Design review of a nanobody against a Kingella HEPN domain-containing protein

The starting design is a 116-residue nanobody that sits against a largely helical surface of a HEPN domain-containing protein from Kingella, using both its CDR loops and its framework. All structures and binding effects here are predicted by computation, and none comes from an experiment.

Target sequence, possibly one domain of the protein: MAAMNARDFLDYAQKQTGQSEAADRSAASRAYYAVYHACLDYAMVQGFDFSPFLHGGYHSQLIRFYTEHGNRQYRAIGKTLKQMRDCRVMADYALEAPFPVARAHNQIRQAVALLGTLEKLAAG

Starting nanobody: QVQLQESGGGLVQAGGSLRLSCVASGRTISGYIMVWFRQAPGKERKFVAAIRGEKTGYAESVKGRFTISRDNAKNTVHLQMNSLKPEDTAVYYCHSYDFGNDQDYWGKGTQVTVSS

Folding the sequences together gives this model.
């Protein structure tokens, strides 16, 4: 599937919410991966040093790039990305915990907002 | 099982060029991040260049001299290294990360030696 962008993917994920708990969890997990890759791509363009990945997980190091940045907008992205990762961990692995559809909806809202921030940064 | 194999290293004089290749087997590379690292003797591995899809990133020390590219049909990533300096002498490693499986894959490395 070469042509689907992150926004198209999120639109599809939103349509799947409310069908079942499995669909809600999948939507939340997929929303995180969509924005994770968008954040990674932006970080690559900004000269992100991949050397930290040698000493820790890819998710944590990318989040740290944003949260420890001097730019306030980067820190906001990092905070949101961390929250979304925590939700994704719940969606993927906490299978005996409740996962209300509202959690999936919130995850997708955060993803759309984050993509909007990245687009403004890339334009500006 | 994913395997990465580097080639194209060698001895070159300062100012010269080399083209490294990393062939992947066991999985197509499209959609995955592919990264070149290098390790000078007695030093830690350091980032050189990365590619995912059409997006690329470079370490500051190589920006403008090195170009990373991919050939999905051949399941290969390339590193074109121009204007080589003695400081570029290192073993160059190809690396990929599979987010779905949380797995790191490393090649065995290829030696690049730049003589002054």
């Amino acid at each position: 599937m070469a042509a689907m962008n992150a926004r198209d993917f999120l639109d599809y994920a939103q349509k799947q919410t409310g069908q079942s708990e499995a669909a809600d969890r999948s939507a939340a997990s997929r929303a995180y991966y969509a924005v994770y890759h968008a954040c990674l791509d932006y970080a690559m363009v900004q000269g992100f040093d991949f050397s930290p990945f040698l000493h820790g997980g890819y998710h944590s190091q990318l989040i740290r790039f944003y949260t420890e940045h001097g730019n306030r907008q980067y820190r906001a992205i990092g905070k949101t990305l961390k929250q979304m990762r925590d939700c994704r961990v719940m969606a993927d692995y906490a299978l005996e915990a409740p996962f209300p559809v509202a959690r999936a909806h919130n995850q997708i809202r955060q993803a759309v907002a984050l993509l909007g921030t990245l687009e403004k940064l890339a334009a500006g | 099982q994913v395997q990465l194999q580097e080639s194209g290293g060698g001895l070159v004089q300062a100012g010269g060029s080399l083209r490294l290749s990393c062939v992947a087997s066991g999985r197509t590379i499209s959609g995955y991040i592919m990264v070149w690292f290098r390790q000078a003797p007695g030093k830690e591995r350091k980032f050189v260049a990365a590619i995912r899809g059409e997006k690329t990133g470079y370490a500051e020390s190589v920006k403008g001299r090195f170009t990373i590219s991919r050939d999905n049909a051949k399941n290969t990533v390339h590193l074109q290294m121009n204007s080589l300096k003695p400081e570029d002498t290192a073993v160059y490693y190809c690396h990929s990360y599979d987010f779905g499986n949380d797995q790191d894959y490393w090649g065995k490395g290829t030696q690049v030696t730049v003589s002054s």

Residues are numbered sequentially along each chain, not by an antibody scheme. The binder's Ile33, in CDR1, rests on target Leu40 and Phe50. In CDR2, Arg52 lies against target His37 and forms a salt bridge with Asp41. In CDR3, His95, Tyr97 and Phe99 gather around target Tyr58. Framework residues Phe37, Arg45, Phe47 and Trp106 cover parts of the target stretch from Asp49 to Leu54. Each round makes one swap in the template, the best design so far.

Round 1 swaps glycine 57 to glutamate in CDR2 and is predicted to diminish binding sharply. Gly57 only grazes target Met44, and the variant has no reliable pose. There may be no room for a side chain here, or the backbone may need glycine's flexibility. The template is unchanged.

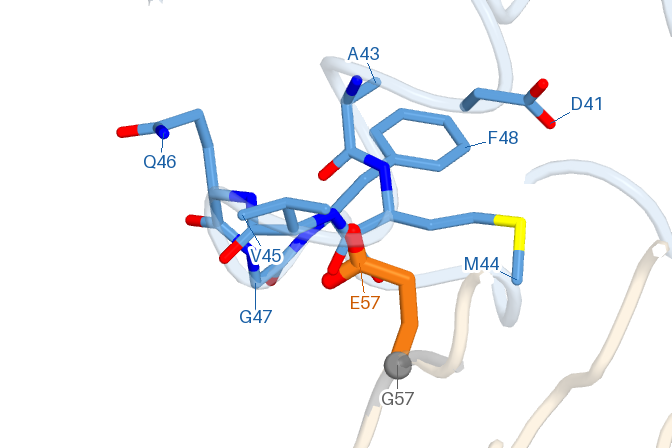
Glycine 57 to glutamate is overlaid on the earlier pose near target Met44 and Val45, with the old residue gray, the new one orange and the target blue. The close-ups each come from a single predicted structure, whose polar contacts are dashed; the discussion ignores those that don't recur across predictions.

In round 2, arginine 52 to lysine leaves predicted binding about the same. Lysine keeps the salt bridge to target Asp41 and the contact with His37, while adding a hydrogen bond to His37 and touching Leu40 and Met44. The retained positive charge may matter more than these additions. Arginine stays.

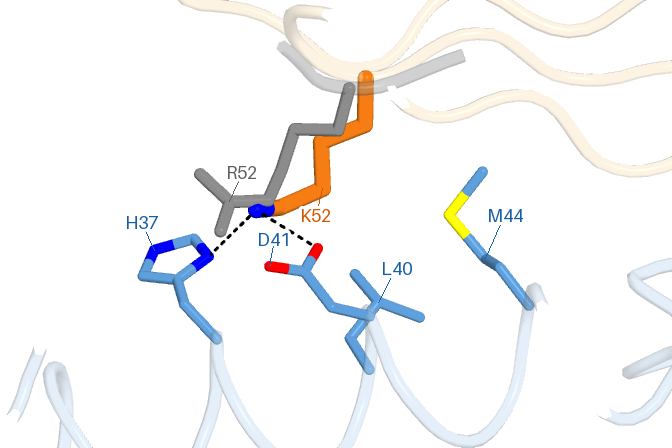
Arginine 52 to lysine is shown with target His37, Leu40, Asp41 and Met44.

Arginine 52 to phenylalanine, in round 3, is predicted to diminish binding greatly. The variant cannot be placed with confidence, but a neutral ring cannot replace the salt bridge to target Asp41, which is a likely cause. The swap is dropped.

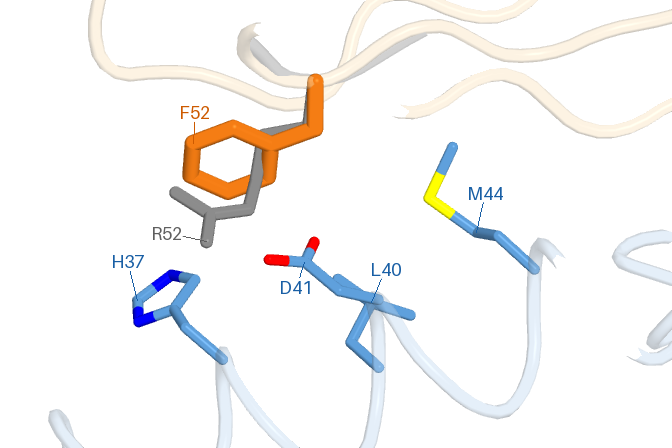
Arginine 52 to phenylalanine is overlaid on the earlier pose beside target His37 and Asp41.

Round 4 changes lysine 55 to arginine in CDR2, with essentially no effect on predicted binding. Both side chains are long and positive, and both lie against target Asp41, so they appear interchangeable here. The template keeps lysine.

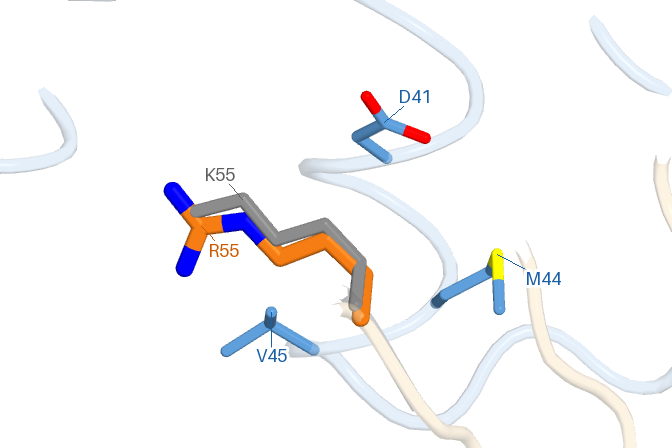
Lysine 55 to arginine is shown with target Asp41, Met44 and Val45.

Round 5, isoleucine 33 to phenylalanine, is predicted to boost binding. The ring keeps isoleucine's contacts with target Leu40 and Phe50 and also reaches Met44, plausibly filling this hydrophobic patch better. Elsewhere, binder His95 settles against target Tyr58, while binder Phe37 and Ala50 lose touch with target Phe50. Phe33 enters the template.

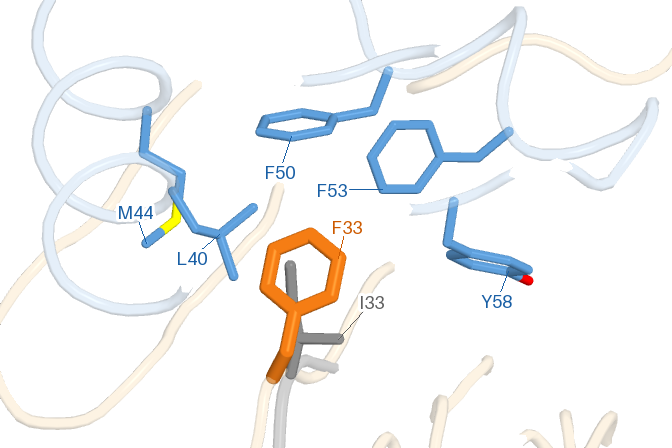
Isoleucine 33 to phenylalanine is shown among target Leu40, Met44, Phe50 and Phe53.

In round 6, tyrosine 97 to glutamate is predicted to diminish binding severely. Tyr97 leans on the ring of target Tyr58, and no dependable pose emerges with glutamate. A charged carboxylate is probably a poor substitute for that aromatic surface, and tyrosine remains.

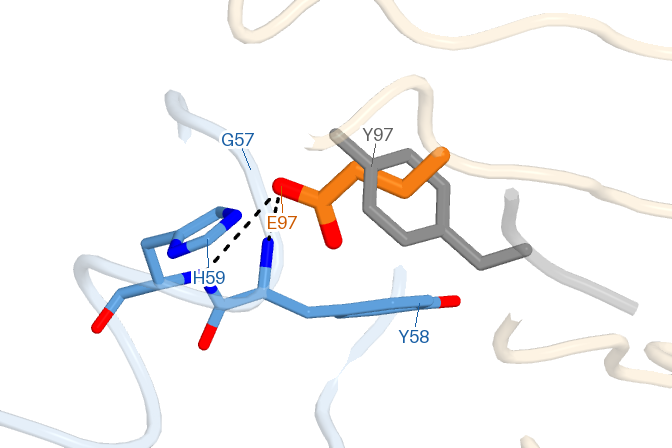
Tyrosine 97 to glutamate is shown beside target Gly57, Tyr58 and His59.

Swapping glycine 57 to phenylalanine in round 7 is predicted to diminish binding steeply. Target Met44, which glycine brushes, might seem a good partner for a hydrophobic ring, yet the variant's placement is uncertain. This suggests that charge alone does not explain the glutamate result. Glycine is kept.

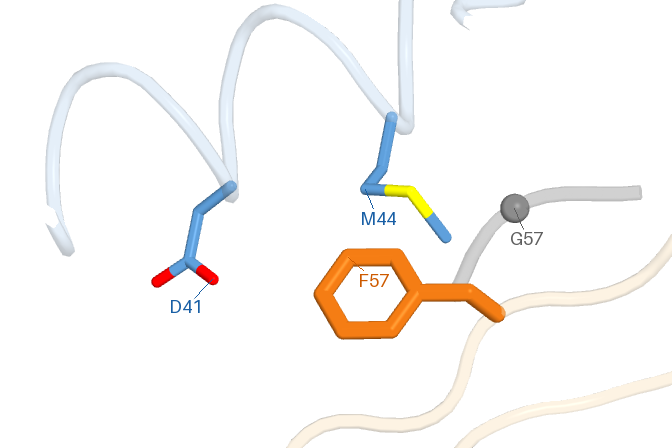
Glycine 57 to phenylalanine is shown near target Asp41 and Met44.

Round 8 takes phenylalanine 33 to glutamate and is predicted to diminish binding heavily. No trustworthy pose results. Glutamate would put a charge where the ring meets target Leu40, Met44 and Phe50, and these nonpolar groups could hardly repay the cost of stripping away its water. The template stands.

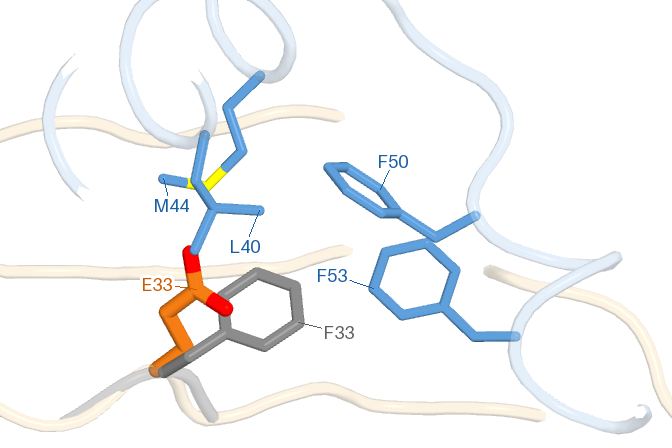
Phenylalanine 33 to glutamate is overlaid on the earlier pose among target Leu40, Met44 and Phe50.

Phenylalanine 33 to histidine, in round 9, is also predicted to diminish binding sharply, again leaving the pose unresolved. Histidine is flat and aromatic but smaller and more polar, so the patch around target Leu40 seems to need hydrophobicity more than ring shape. Phe33 stays.

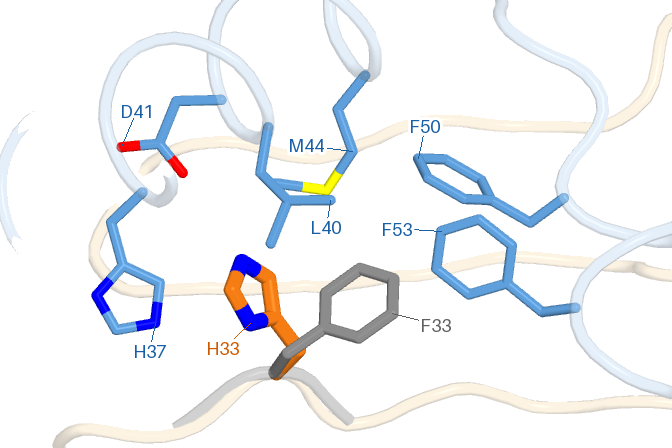
Phenylalanine 33 to histidine is overlaid on the earlier pose near target Leu40, Asp41, Met44 and Phe50.

In round 10, threonine 56 to lysine in CDR2 is predicted to diminish binding. Either residue only skims target Met44 and Val45, so local contacts do not explain the result. Farther away, binder Phe47 loses its packing and backbone hydrogen bond with target Ser51, and binder Phe37 leaves target Leu54. Binder Phe37 and Trp106 pick up target Pro52. That framework shift may be the cost, and threonine is retained.

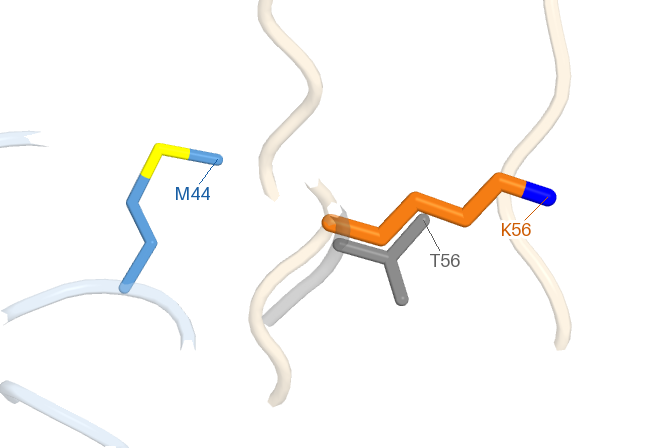
Threonine 56 to lysine is shown next to target Met44.

Round 11 swaps histidine 95 to phenylalanine, which is predicted to diminish binding greatly. His95 both touches target Tyr58 and hydrogen bonds to it, whereas the variant has no reliable pose. Phenylalanine cannot make that bond, and its larger ring may also crowd the site. The swap is set aside.

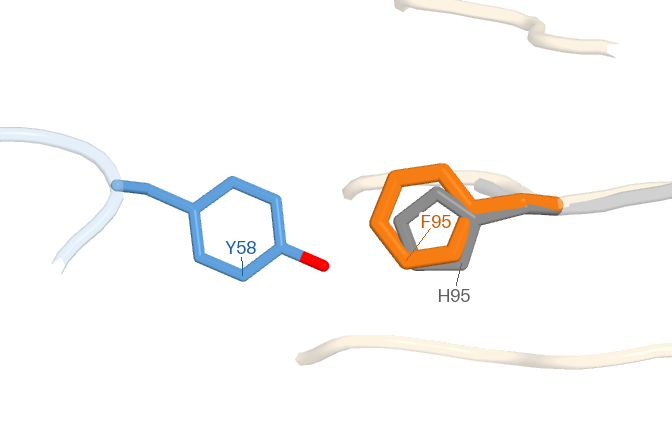
Histidine 95 to phenylalanine is overlaid on the earlier pose beside target Tyr58.

Arginine 52 to alanine is predicted to diminish binding severely in round 12. The complex cannot be modelled confidently, but a methyl group offers no charge for target Asp41 and probably falls short of His37. Since a small residue also fares badly, bulk alone is unlikely to explain round 3. Arginine remains.

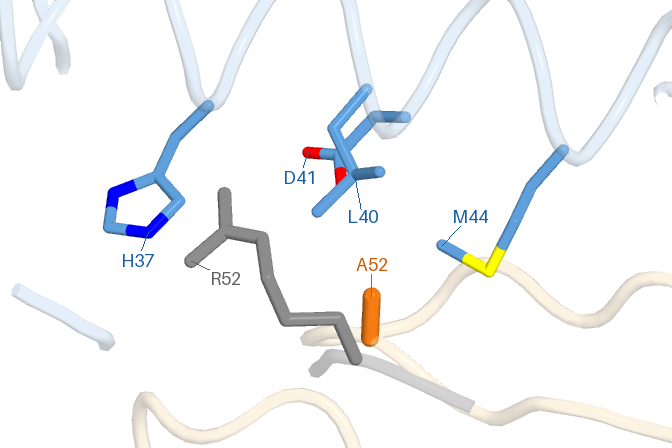
Arginine 52 to alanine is overlaid on the earlier pose with target His37 and Asp41.

With arginine 52 to leucine, round 13 is predicted to diminish binding steeply, and it yields no dependable pose. Although target Leu40 and Met44 are close, hydrophobic bulk apparently cannot stand in for the charge pairing with Asp41. The template is unchanged.

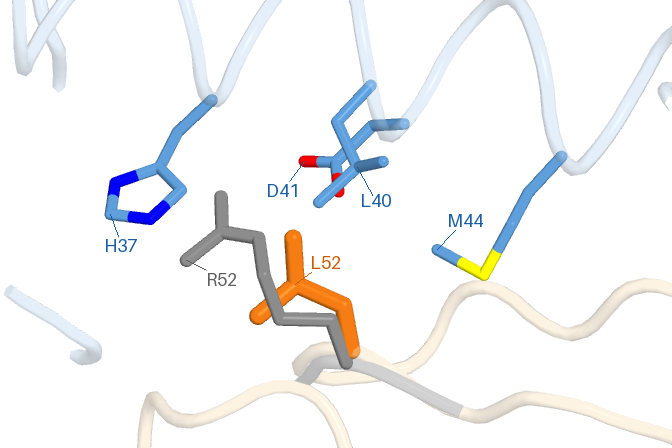
Arginine 52 to leucine is overlaid on the earlier pose with target His37, Leu40, Asp41 and Met44.

In round 14, aspartate 104 to glycine in CDR3 is predicted to boost binding. Neither residue does more than graze target Tyr58, and the gains appear elsewhere. Binder Tyr97 now meets target Tyr36 and hydrogen bonds to target His59, while binder Phe37 reaches target Ser51. Removing the charge or freeing the backbone may let the loop settle better. Gly104 is carried forward.

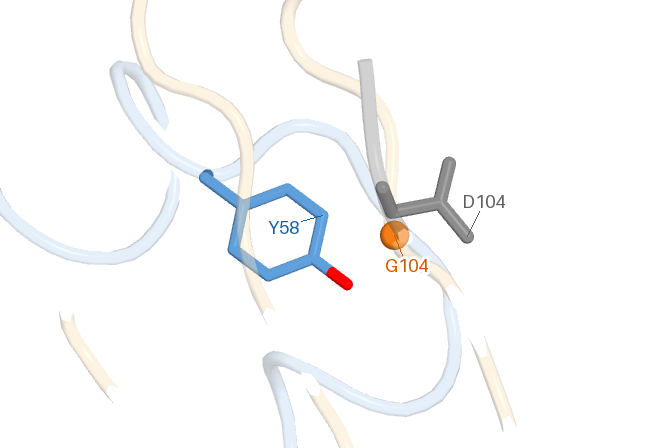
Aspartate 104 to glycine is shown near target Tyr58.

Round 15 makes the swap of arginine 52 to lysine on the updated template, where it is predicted to diminish binding. Lysine's own contacts match those of round 2, salt bridge included. However, binder Tyr97 loses its hold on target Tyr36 and His59, and binder Ala50 leaves target Met44, though binder Phe99 gains target Leu40. The swap may cost more now because it undoes contacts that arrived with Gly104. Arginine is kept.

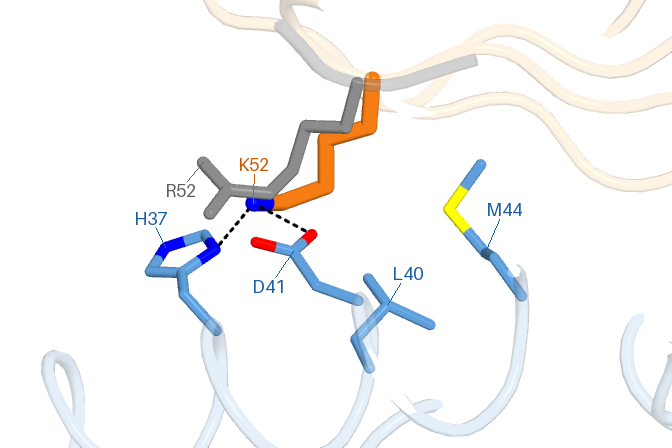
Arginine 52 to lysine is shown beside target His37, Leu40, Asp41 and Met44.

Phenylalanine 33 to tryptophan, in round 16, is predicted to diminish binding. Tryptophan still covers target Leu40, Met44 and Phe50 and adds a hydrogen bond to Asp41, but it misses target Phe53, which Phe33 reaches in this template. Binder Val35 and Ala50 gain target Phe50, and Ala50 loses target Met44. The larger ring seems to rearrange the packing at a price the new bond does not repay. Phenylalanine stays.

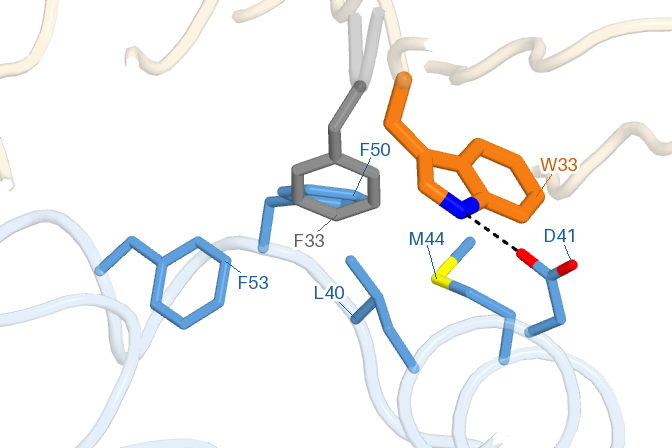
Phenylalanine 33 to tryptophan is shown among target Leu40, Asp41, Met44, Phe50 and Phe53.

Round 17, glycine 57 to isoleucine, is predicted to diminish binding heavily. Glycine's faint touch on target Met44 gives way to an uncertain pose. Charged, aromatic and branched side chains all fare badly here, which points to a limit of space or backbone shape. Glycine remains.

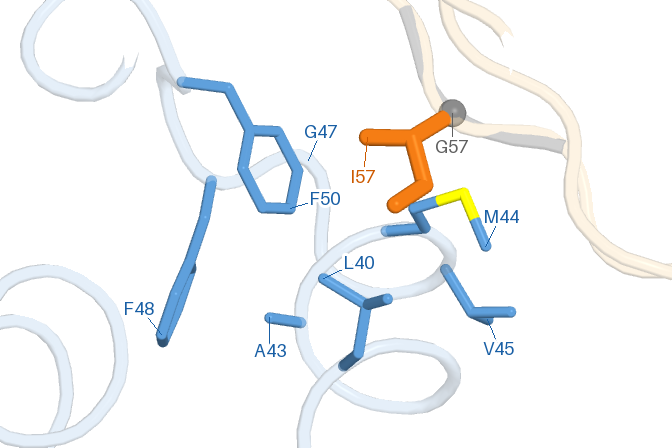
Glycine 57 to isoleucine is overlaid on the earlier pose near target Met44, Val45 and Phe48.

In round 18, glycine 100 to aspartate in CDR3 is predicted to boost binding. Both residues make only glancing contact with target Arg88 and Tyr93, and binder Tyr97 loses its hydrogen bond to target His59, so the contacts do not account for the gain. Attraction to the positive Arg88 or a less floppy loop could contribute, although no salt bridge is modelled. Asp100 joins the template.

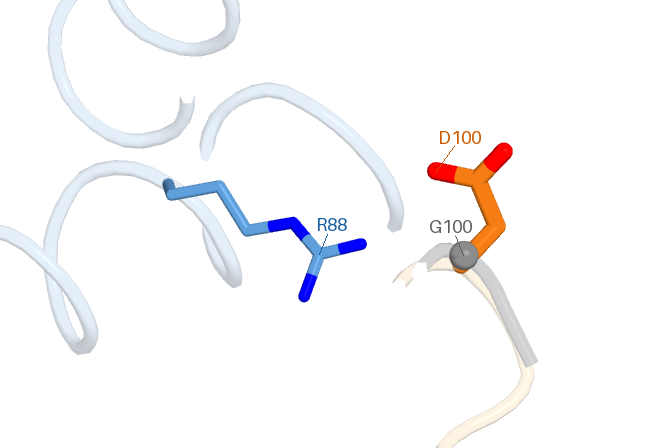
Glycine 100 to aspartate is shown near target Arg88.

The best design overall combines isoleucine 33 to phenylalanine, aspartate 104 to glycine and glycine 100 to aspartate. Together they are predicted to boost binding greatly over the start, and the interface is modelled with confidence.

Final nanobody: QVQLQESGGGLVQAGGSLRLSCVASGRTISGYFMVWFRQAPGKERKFVAAIRGEKTGYAESVKGRFTISRDNAKNTVHLQMNSLKPEDTAVYYCHSYDFDNDQGYWGKGTQVTVSS

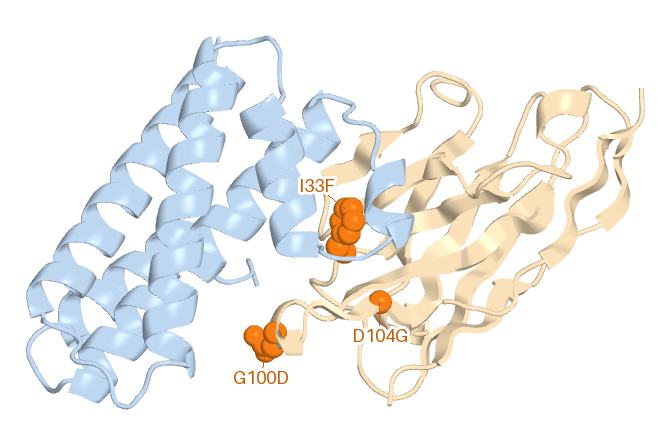
The whole final complex shows the target in pale blue and the binder in pale orange, with side chains that differ from the start as orange spheres.

Against this target, the predictions favor a hydrophobic side chain at binder position 33, covering target Leu40, Met44, Phe50 and Phe53. Phenylalanine does better than isoleucine or tryptophan, and far better than histidine or glutamate. Beside that patch they favor a positive charge at binder position 52 to pair with target Asp41, preferably arginine, and they strongly disfavor every neutral replacement tried. Binder position 55 accepts lysine or arginine.

Around target Tyr58, the predictions favor the binder's hydrogen-bonding His95 over phenylalanine and its aromatic Tyr97 over glutamate. In the final model, binder Phe99 lies among target Tyr32, Tyr33, Tyr36, His37 and His59, binder Asp102 hydrogen bonds to the backbone of target Tyr58, and the framework still covers target Asp49 to Leu54, though no swap tests these binder residues. Positions that scarcely meet the target matter too. The predictions favor aspartate at binder position 100 and glycine at 104, and they argue against lysine at 56 or replacing glycine 57.